# Minibinder mutations against a cupin type-2 domain-containing protein

The target is a cupin type-2 domain-containing protein from Actinomycetota.

Target sequence: MTDSGPWTVRNLREIDDAAAGHGFGEIQEARFASKELEATRTGLSLQRIKPDRSSAFAHRHREAEEIYVVLSGSGHAHLDGETIELRPLDALRVAPAVVRSFAAGPDGLELLALGAAHPGDAELIPPAG

Starting binder sequence: LKGLKFLKKVRVGYQIVKIYRNPKRGTYVVLIYDEKTGKRSRVEMDRDQFAHFIFLLEYLLNR

Predicted starting complex, target first:
Amino acid sequence: MTDSGPWTVRNLREIDDAAAGHGFGEIQEARFASKELEATRTGLSLQRIKPDRSSAFAHRHREAEEIYVVLSGSGHAHLDGETIELRPLDALRVAPAVVRSFAAGPDGLELLALGAAHPGDAELIPPAG
Amino acid sequence: LKGLKFLKKVRVGYQIVKIYRNPKRGTYVVLIYDEKTGKRSRVEMDRDQFAHFIFLLEYLLNR
């Protein structure tokens, strides 16, 4: 389990886009840096939501606090019924139980997502209905 | 299930997530059963919505 190497360096733009592997590379980008960094305790991903799109699903966690950092574009976070506008270099801390989802503006929304690794920690929240 | 084509089953926490394609509508259907609460949900998505859902799912499973 424990990695014996004390560091790893990877350029995020050079990590394979997992969305392309599922045939959705033209729709979104998703790069899971944790695997490439061989991280065992911290999750890190680079995510891009297409212009004017959002997931139908939200999510929350039991344990993990998550931080999101906006790298480019614009959009909104929806946090337990509140809407927060996002701009580049905004950093957003989300407590575990907060139901969160994101929507991209006209230029798309590119985010880093970081959080402690907690297997089995997440809960998908479908849209009301 | 009703003319749907099964694609994948995964677990997210206490939720069993089953993913299907609806070839008639060209959409994707996600069924969620929460083993803790017994709640069942069904969400049908177009291809763009599904791509974003798959991204979220991969994110949650690879943390």

Every structure and binding outcome described here is a computational prediction, not a measurement.

## Design 1: leucine 60 to glutamate

Leu60, in the binder's helix, packs against target His59, Ala122 and Leu124. The glutamate variant is predicted to engage the target far less strongly than the starting sequence, which remains the working design. Glu60 gives up that packing and sits near target Glu66, so lost hydrophobic contact and charge repulsion probably both contribute.

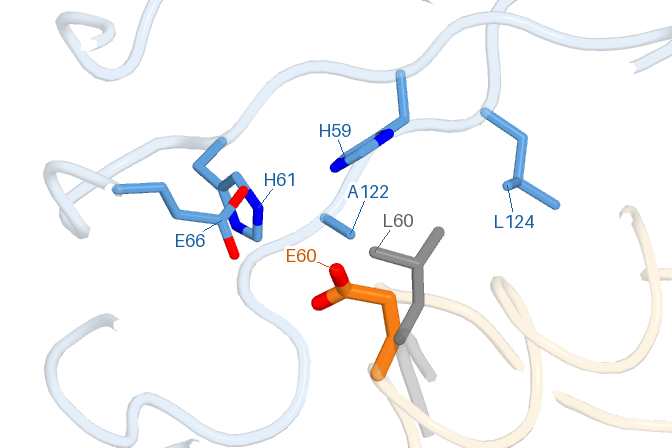
Leucine 60 to glutamate near target His59, Glu66, Ala122 and Leu124, with the old side chain gray, the new one orange and target residues blue. The close-ups each come from a single predicted structure, whose polar contacts are dashed; a bond that most other predictions lack is treated as absent in the text.

## Design 2: arginine 47 to phenylalanine, histidine 52 to glutamine, leucine 56 to glutamate

Binder Arg47 hydrogen-bonds to the backbone of target Gly23 and leans on Phe24. His52 contacts target Ile49, Arg53 and Ser55, while Leu56 meets target Phe57, His59 and Leu124. With these mutations in the sequence, predicted affinity is lower, and they are dropped. All three new side chains only graze the target. A charge in Leu56's largely hydrophobic site is a plausible cause, but the effects cannot be separated.

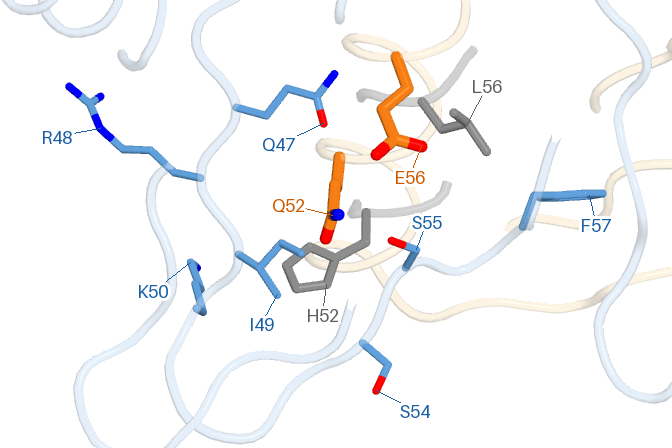
Histidine 52 to glutamine and leucine 56 to glutamate near target Gln47, Ile49, Ser55 and Phe57.

## Design 3: aspartate 48 to glutamate

Binder Asp48 touches target Ile27 and forms a salt bridge with Arg53. In the glutamate variant, the modelled hold on the target is about the same, so aspartate stays. Glu48 keeps both interactions and also lies against target Arg53, suggesting that either length of acidic side chain fits.

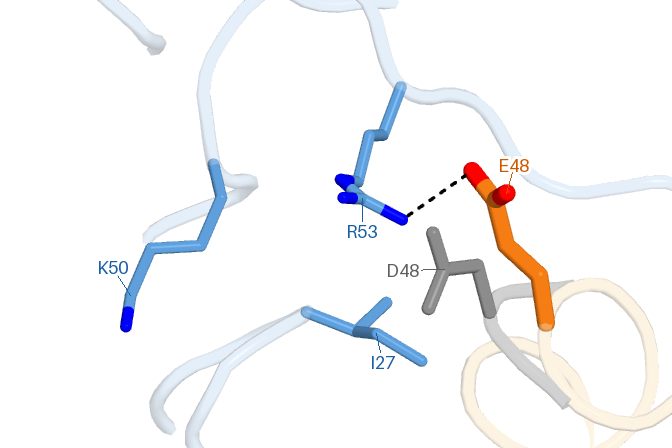
Aspartate 48 to glutamate near target Ile27, Lys50 and Arg53.

## Design 4: valine 12 to proline

Val12, on the binder's first strand, rests on target Ala122 and Leu124. For predicted binding, proline is highly detrimental and is rejected. Pro12 hardly reaches either residue, and binder Ile32 also loses target Leu124. Proline has no backbone NH and may distort the strand that positions this hydrophobic cluster.

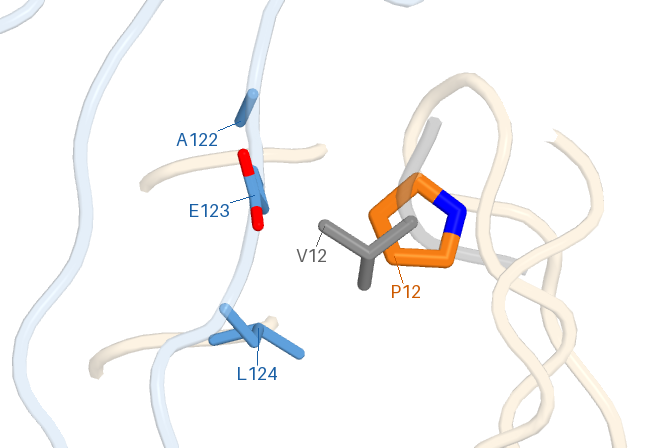
Valine 12 to proline near target Ala122, Glu123 and Leu124.

## Design 5: isoleucine 32 to leucine, phenylalanine 53 to tyrosine, leucine 56 to methionine

Binder Ile32, on the third strand, and the helical Phe53 and Leu56 all contact target Phe57 and Leu124, with Leu56 also reaching target His59. The computed verdict is that this is probably a much worse binder, and it is discarded. No reliable bound arrangement emerges, so contacts cannot explain the loss. Each mutation is conservative, which hints that this cluster depends on exact shape.

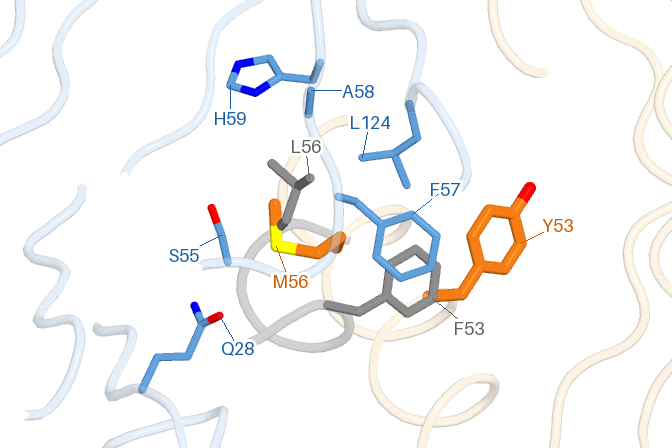
Leucine 56 to methionine and phenylalanine 53 to tyrosine near target Phe57, His59 and Leu124.

## Design 6: leucine 60 to methionine

Binder Leu60 sits against target His59, Ala122 and Leu124. The methionine variant is predicted to engage the target much more weakly, so leucine stays. Met60 keeps those partners and adds target Glu123, while binder Val12 loses target Leu124. These shifts hardly explain so large a drop, though a flexible, unbranched chain may fit less snugly.

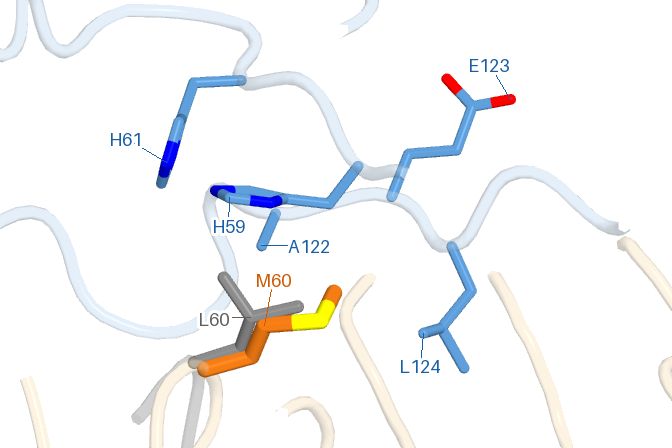
Leucine 60 to methionine near target His59, Ala122, Glu123 and Leu124.

## Design 7: glycine 13 to threonine, alanine 51 to histidine, leucine 56 to lysine

Gly13, in a binder loop, brushes target Gly120 and Ala122. Ala51 fits against target Phe24 and Ile27, and Leu56 against target Phe57, His59 and Leu124. Once these mutations are in, expected affinity is far lower, and none is kept. The model cannot place the binder confidently. Crowding at the two small residues or a buried lysine charge could be responsible.

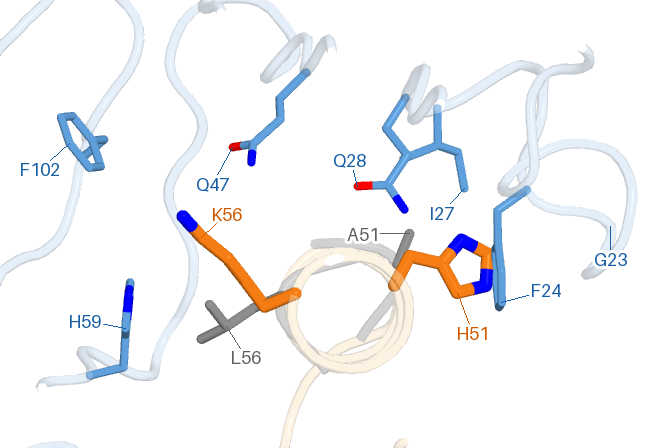
Leucine 56 to lysine and alanine 51 to histidine, overlaid on the working design's pose, near target Phe24, Ile27, Gln47 and His59.

## Design 8: aspartate 46 to leucine, isoleucine 54 to valine, leucine 56 to asparagine

Binder Asp46 and Ile54 have no consistent target partners, whereas Leu56 contacts target Phe57, His59 and Leu124. In this variant the predicted hold is far weaker, and the working design stands. Leu46 and Val54 also lack steady contacts, and Asn56 only skims target Gln47 and His59. Binder Leu60 loses target Leu124 too. Polar Asn56 is the likeliest cause, though it is not tested alone.

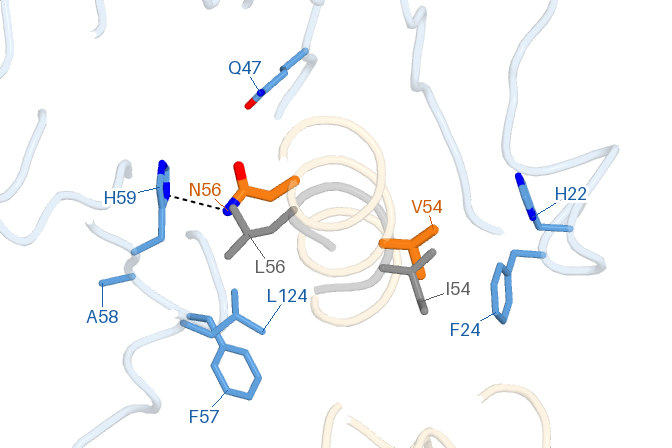
Leucine 56 to asparagine and isoleucine 54 to valine near target His22, Gln47, Phe57, His59 and Leu124.

## Design 9: phenylalanine 55 to isoleucine

Phe55, in the binder's helix, lies on target Gln28 and Ala30. As far as predicted binding goes, isoleucine is beneficial, and it enters the working design. Ile55 retains both partners and adds Ala18 and Ala19 on a target helix. A compact, branched side chain seems to nestle among these alanines better than a flat ring.

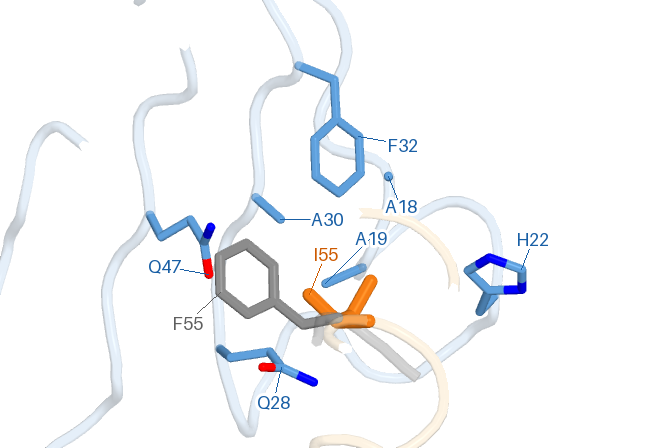
Phenylalanine 55 to isoleucine near target Ala18, Ala19, Gln28 and Ala30.

## Design 10: histidine 52 to glutamine

Binder His52 now contacts target Gln28, Arg53, Ser54 and Ser55. By prediction, the glutamine variant is probably a better binder, and it becomes the working design. Gln52 touches target Ile27 and hydrogen-bonds to the backbone of Ser54 and Ser55. Its flexible amide appears to reach groups that the ring does not. The loss in design 2 may therefore have come from the accompanying mutations, although the background also differed.

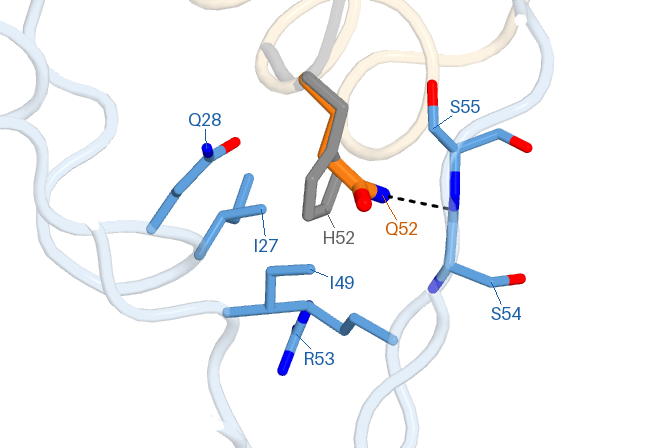
Histidine 52 to glutamine near target Ile27, Arg53, Ser54 and Ser55.

## Design 11: isoleucine 55 to phenylalanine

Binder Ile55 contacts target Ala18, Ala19, Gln28 and Ala30. With phenylalanine restored, the binder is predicted to engage the target less strongly, so isoleucine stays. The ring misses target Ala18 and Ala19, and binder Ile54 loses target His22. This supports the inference that close packing against that target helix matters.

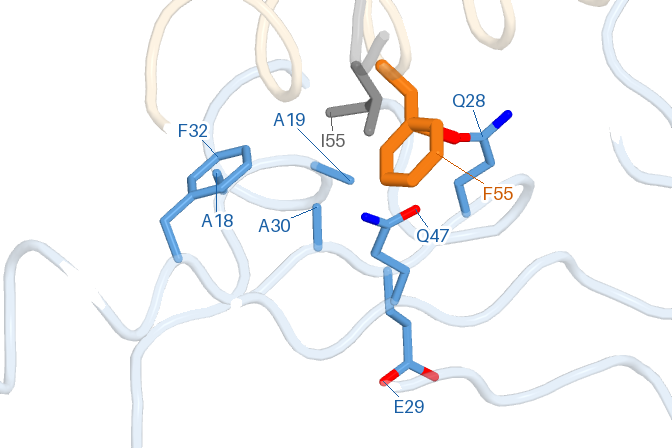
Isoleucine 55 to phenylalanine near target Ala18, Ala19, Gln28 and Ala30.

## Design 12: glutamine 52 to methionine, phenylalanine 53 to arginine, arginine 63 to glycine

Binder Gln52 bonds to the backbone of target Ser54 and Ser55, and Phe53 packs against target Phe57 and Leu124. The terminal Arg63 pairs with target Glu66 and bonds to the Ala116 backbone. With these mutations, computed affinity is far lower, and all are dropped. The complex has no dependable pose. Losing polar anchors while charging a hydrophobic site could account for this, but no single cause is isolated.

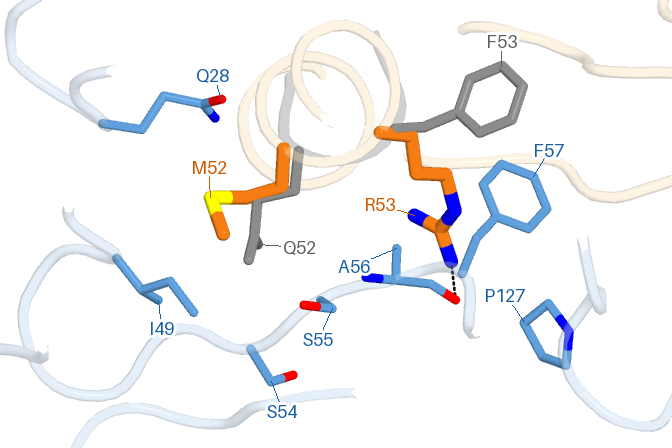
Glutamine 52 to methionine and phenylalanine 53 to arginine near target Ser54, Ser55 and Phe57.

## Design 13: glutamine 15 to glutamate

Gln15, on the binder's second strand, lies along target Glu123 and Leu124 and hydrogen-bonds to the latter's backbone. In the glutamate variant the modelled hold is weaker, so glutamine is retained. Glu15 preserves these contacts but brings a negative charge next to target Glu123, making repulsion the likely reason.

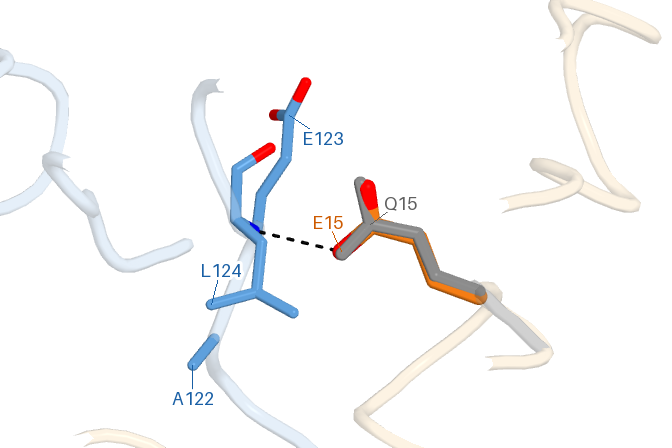
Glutamine 15 to glutamate near target Ala122, Glu123 and Leu124.

## Design 14: aspartate 48 to glutamate

Binder Asp48 still touches target Ile27 and pairs with Arg53. For predicted binding, glutamate is essentially neutral in this background too, and is not adopted. Glu48 keeps the salt bridge and adds packing on target Arg53, while binder Gln52 loses its bond to target Ser55. The extra length seems to bring no net gain.

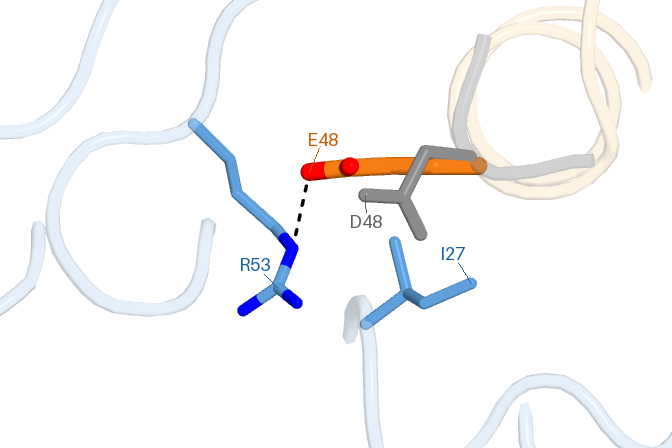
Aspartate 48 to glutamate near target Ile27 and Arg53.

## Design 15: glutamine 52 to glutamate, glutamate 58 to lysine, leucine 60 to glutamine

Binder Gln52 bonds to the backbone of target Ser54 and Ser55. Glu58 bonds to target His22 and touches Phe32, and Leu60 contacts target His59, Ala122 and Leu124. The prediction points to a much worse binder, which is set aside. Glu52 loses the bond to target Ser55, while Lys58 keeps its predecessor's partners. Gln60 bonds to target His59 but leaves Leu124. Polarity at binder position 60 is a suspect, as in design 1, but is not isolated here.

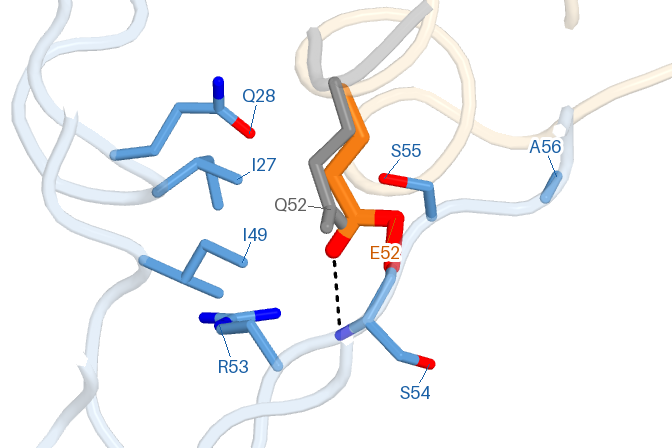
Glutamine 52 to glutamate near target Ile27, Ser54 and Ser55.

## Design 16: arginine 47 to glutamate

Binder Arg47 bonds to the backbone of target Gly23, rests on Phe24 and now forms a salt bridge with Glu26. The glutamate variant is predicted to engage the target about as strongly as the working design, which keeps arginine. Glu47 only grazes target Phe24 and Ile27, while binder Ile54 picks up target Phe24. The arginine's interactions may be too exposed to contribute much.

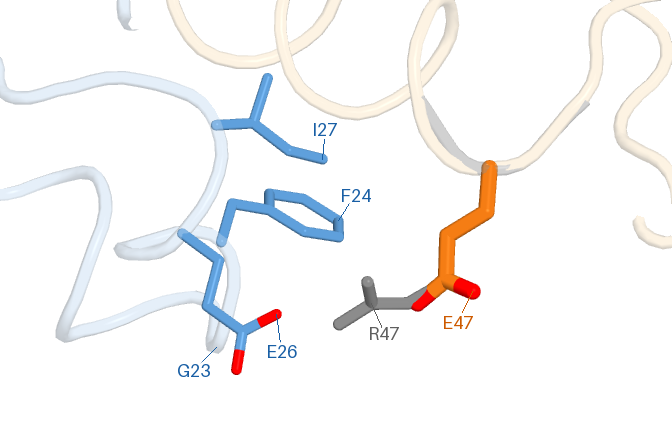
Arginine 47 to glutamate near target Gly23, Phe24, Glu26 and Ile27.

## Design 17: phenylalanine 53 to valine

Binder Phe53 spans target Phe57 and Leu124. With valine in the sequence, expected affinity is lower, so phenylalanine stays. Val53 reaches only target Phe57, and binder Val12 and Ile32 lose target Leu124 and Phe57, respectively. The large ring probably fills space that holds this cluster together.

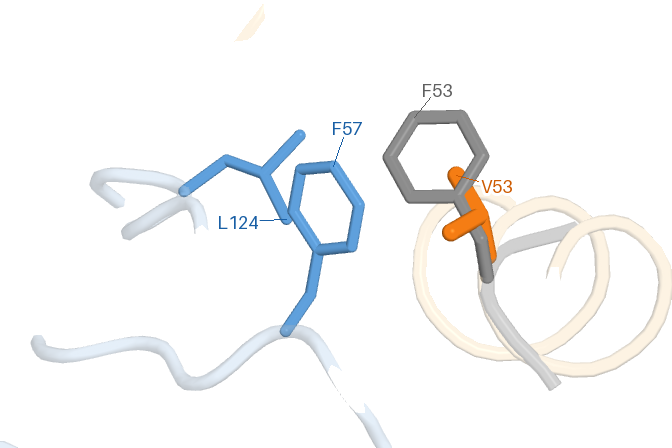
Phenylalanine 53 to valine near target Phe57 and Leu124.

## Design 18: arginine 47 to phenylalanine, phenylalanine 50 to methionine, leucine 60 to valine

Binder Arg47 contacts target Gly23, Phe24 and Glu26, and Phe50 also touches target Phe24. Leu60 meets target His59, Ala122 and Leu124. In this variant the predicted hold is about unchanged, and the mutations are not carried forward. Phe47 packs against target Phe24 and Ile27, Met50 has no consistent partner, and Val60 keeps target His59 and Ala122. Branched, hydrophobic valine may be tolerated at binder position 60, or gains elsewhere may mask a cost.

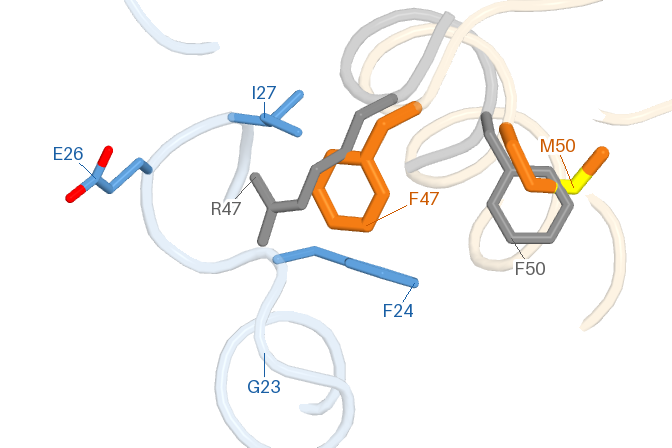
Arginine 47 to phenylalanine and phenylalanine 50 to methionine near target Gly23, Phe24, Glu26 and Ile27.

## Design 19: aspartate 48 to valine, phenylalanine 50 to tyrosine, tyrosine 59 to aspartate

Binder Asp48 touches target Ile27 and pairs with Arg53, and Phe50 rests on target Phe24. Tyr59 contacts target Phe32, Glu66 and Ala113, hydrogen-bonding to the glutamate. For predicted binding, the combination is beneficial and becomes the working design. Val48 packs against target Ile27 and Arg53 without a salt bridge, and Tyr50 keeps target Phe24. Asp59 retains target Phe32 and bonds to Gln47, while binder Gln52 loses its bond to target Ser55. Nonpolar packing by Val48 or the new Asp59 bond may help, but neither can be credited alone.

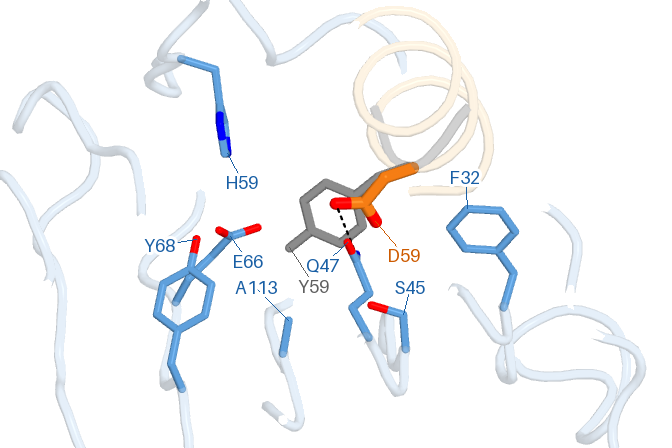
Tyrosine 59 to aspartate near target Phe32, Gln47, Glu66 and Ala113.

## The resulting binder

Design 19 is the best overall, with a confidently modelled interface and far better predicted binding than the start. It carries Val48, Tyr50, Gln52, Ile55 and Asp59.

Final binder sequence: LKGLKFLKKVRVGYQIVKIYRNPKRGTYVVLIYDEKTGKRSRVEMDRVQYAQFIILLEDLLNR

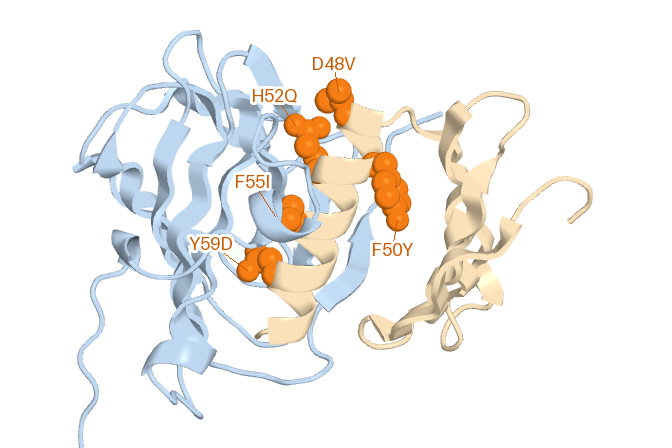
The final complex, with the target pale blue, the binder pale orange and side chains that differ from the start as orange spheres.

## What this target wants from a binder

The predictions favor a closely fitted hydrophobic cluster over target Phe57, His59, Ala122 and Leu124, supplied by binder Val12, Ile32, Phe53, Leu56 and Leu60. Position 53 does better with its ring than with valine, and position 60 appears to want a branched aliphatic side chain. Every design that replaces Leu56 fares worse, though each carries other mutations too.

Around this cluster, the models prefer isoleucine at binder position 55, against target Ala18 and Ala19, and glutamine at 52, bonding to the target backbone around Ser54. Val48, Tyr50 and Asp59 are favored as a set. The salt bridges from binder positions 47 and 48 appear dispensable.

The predictions argue against proline at binder position 12, methionine at 60, charged or polar residues within the hydrophobic cluster, and acids at binder positions 15 and 60, which face target Glu123 and Glu66.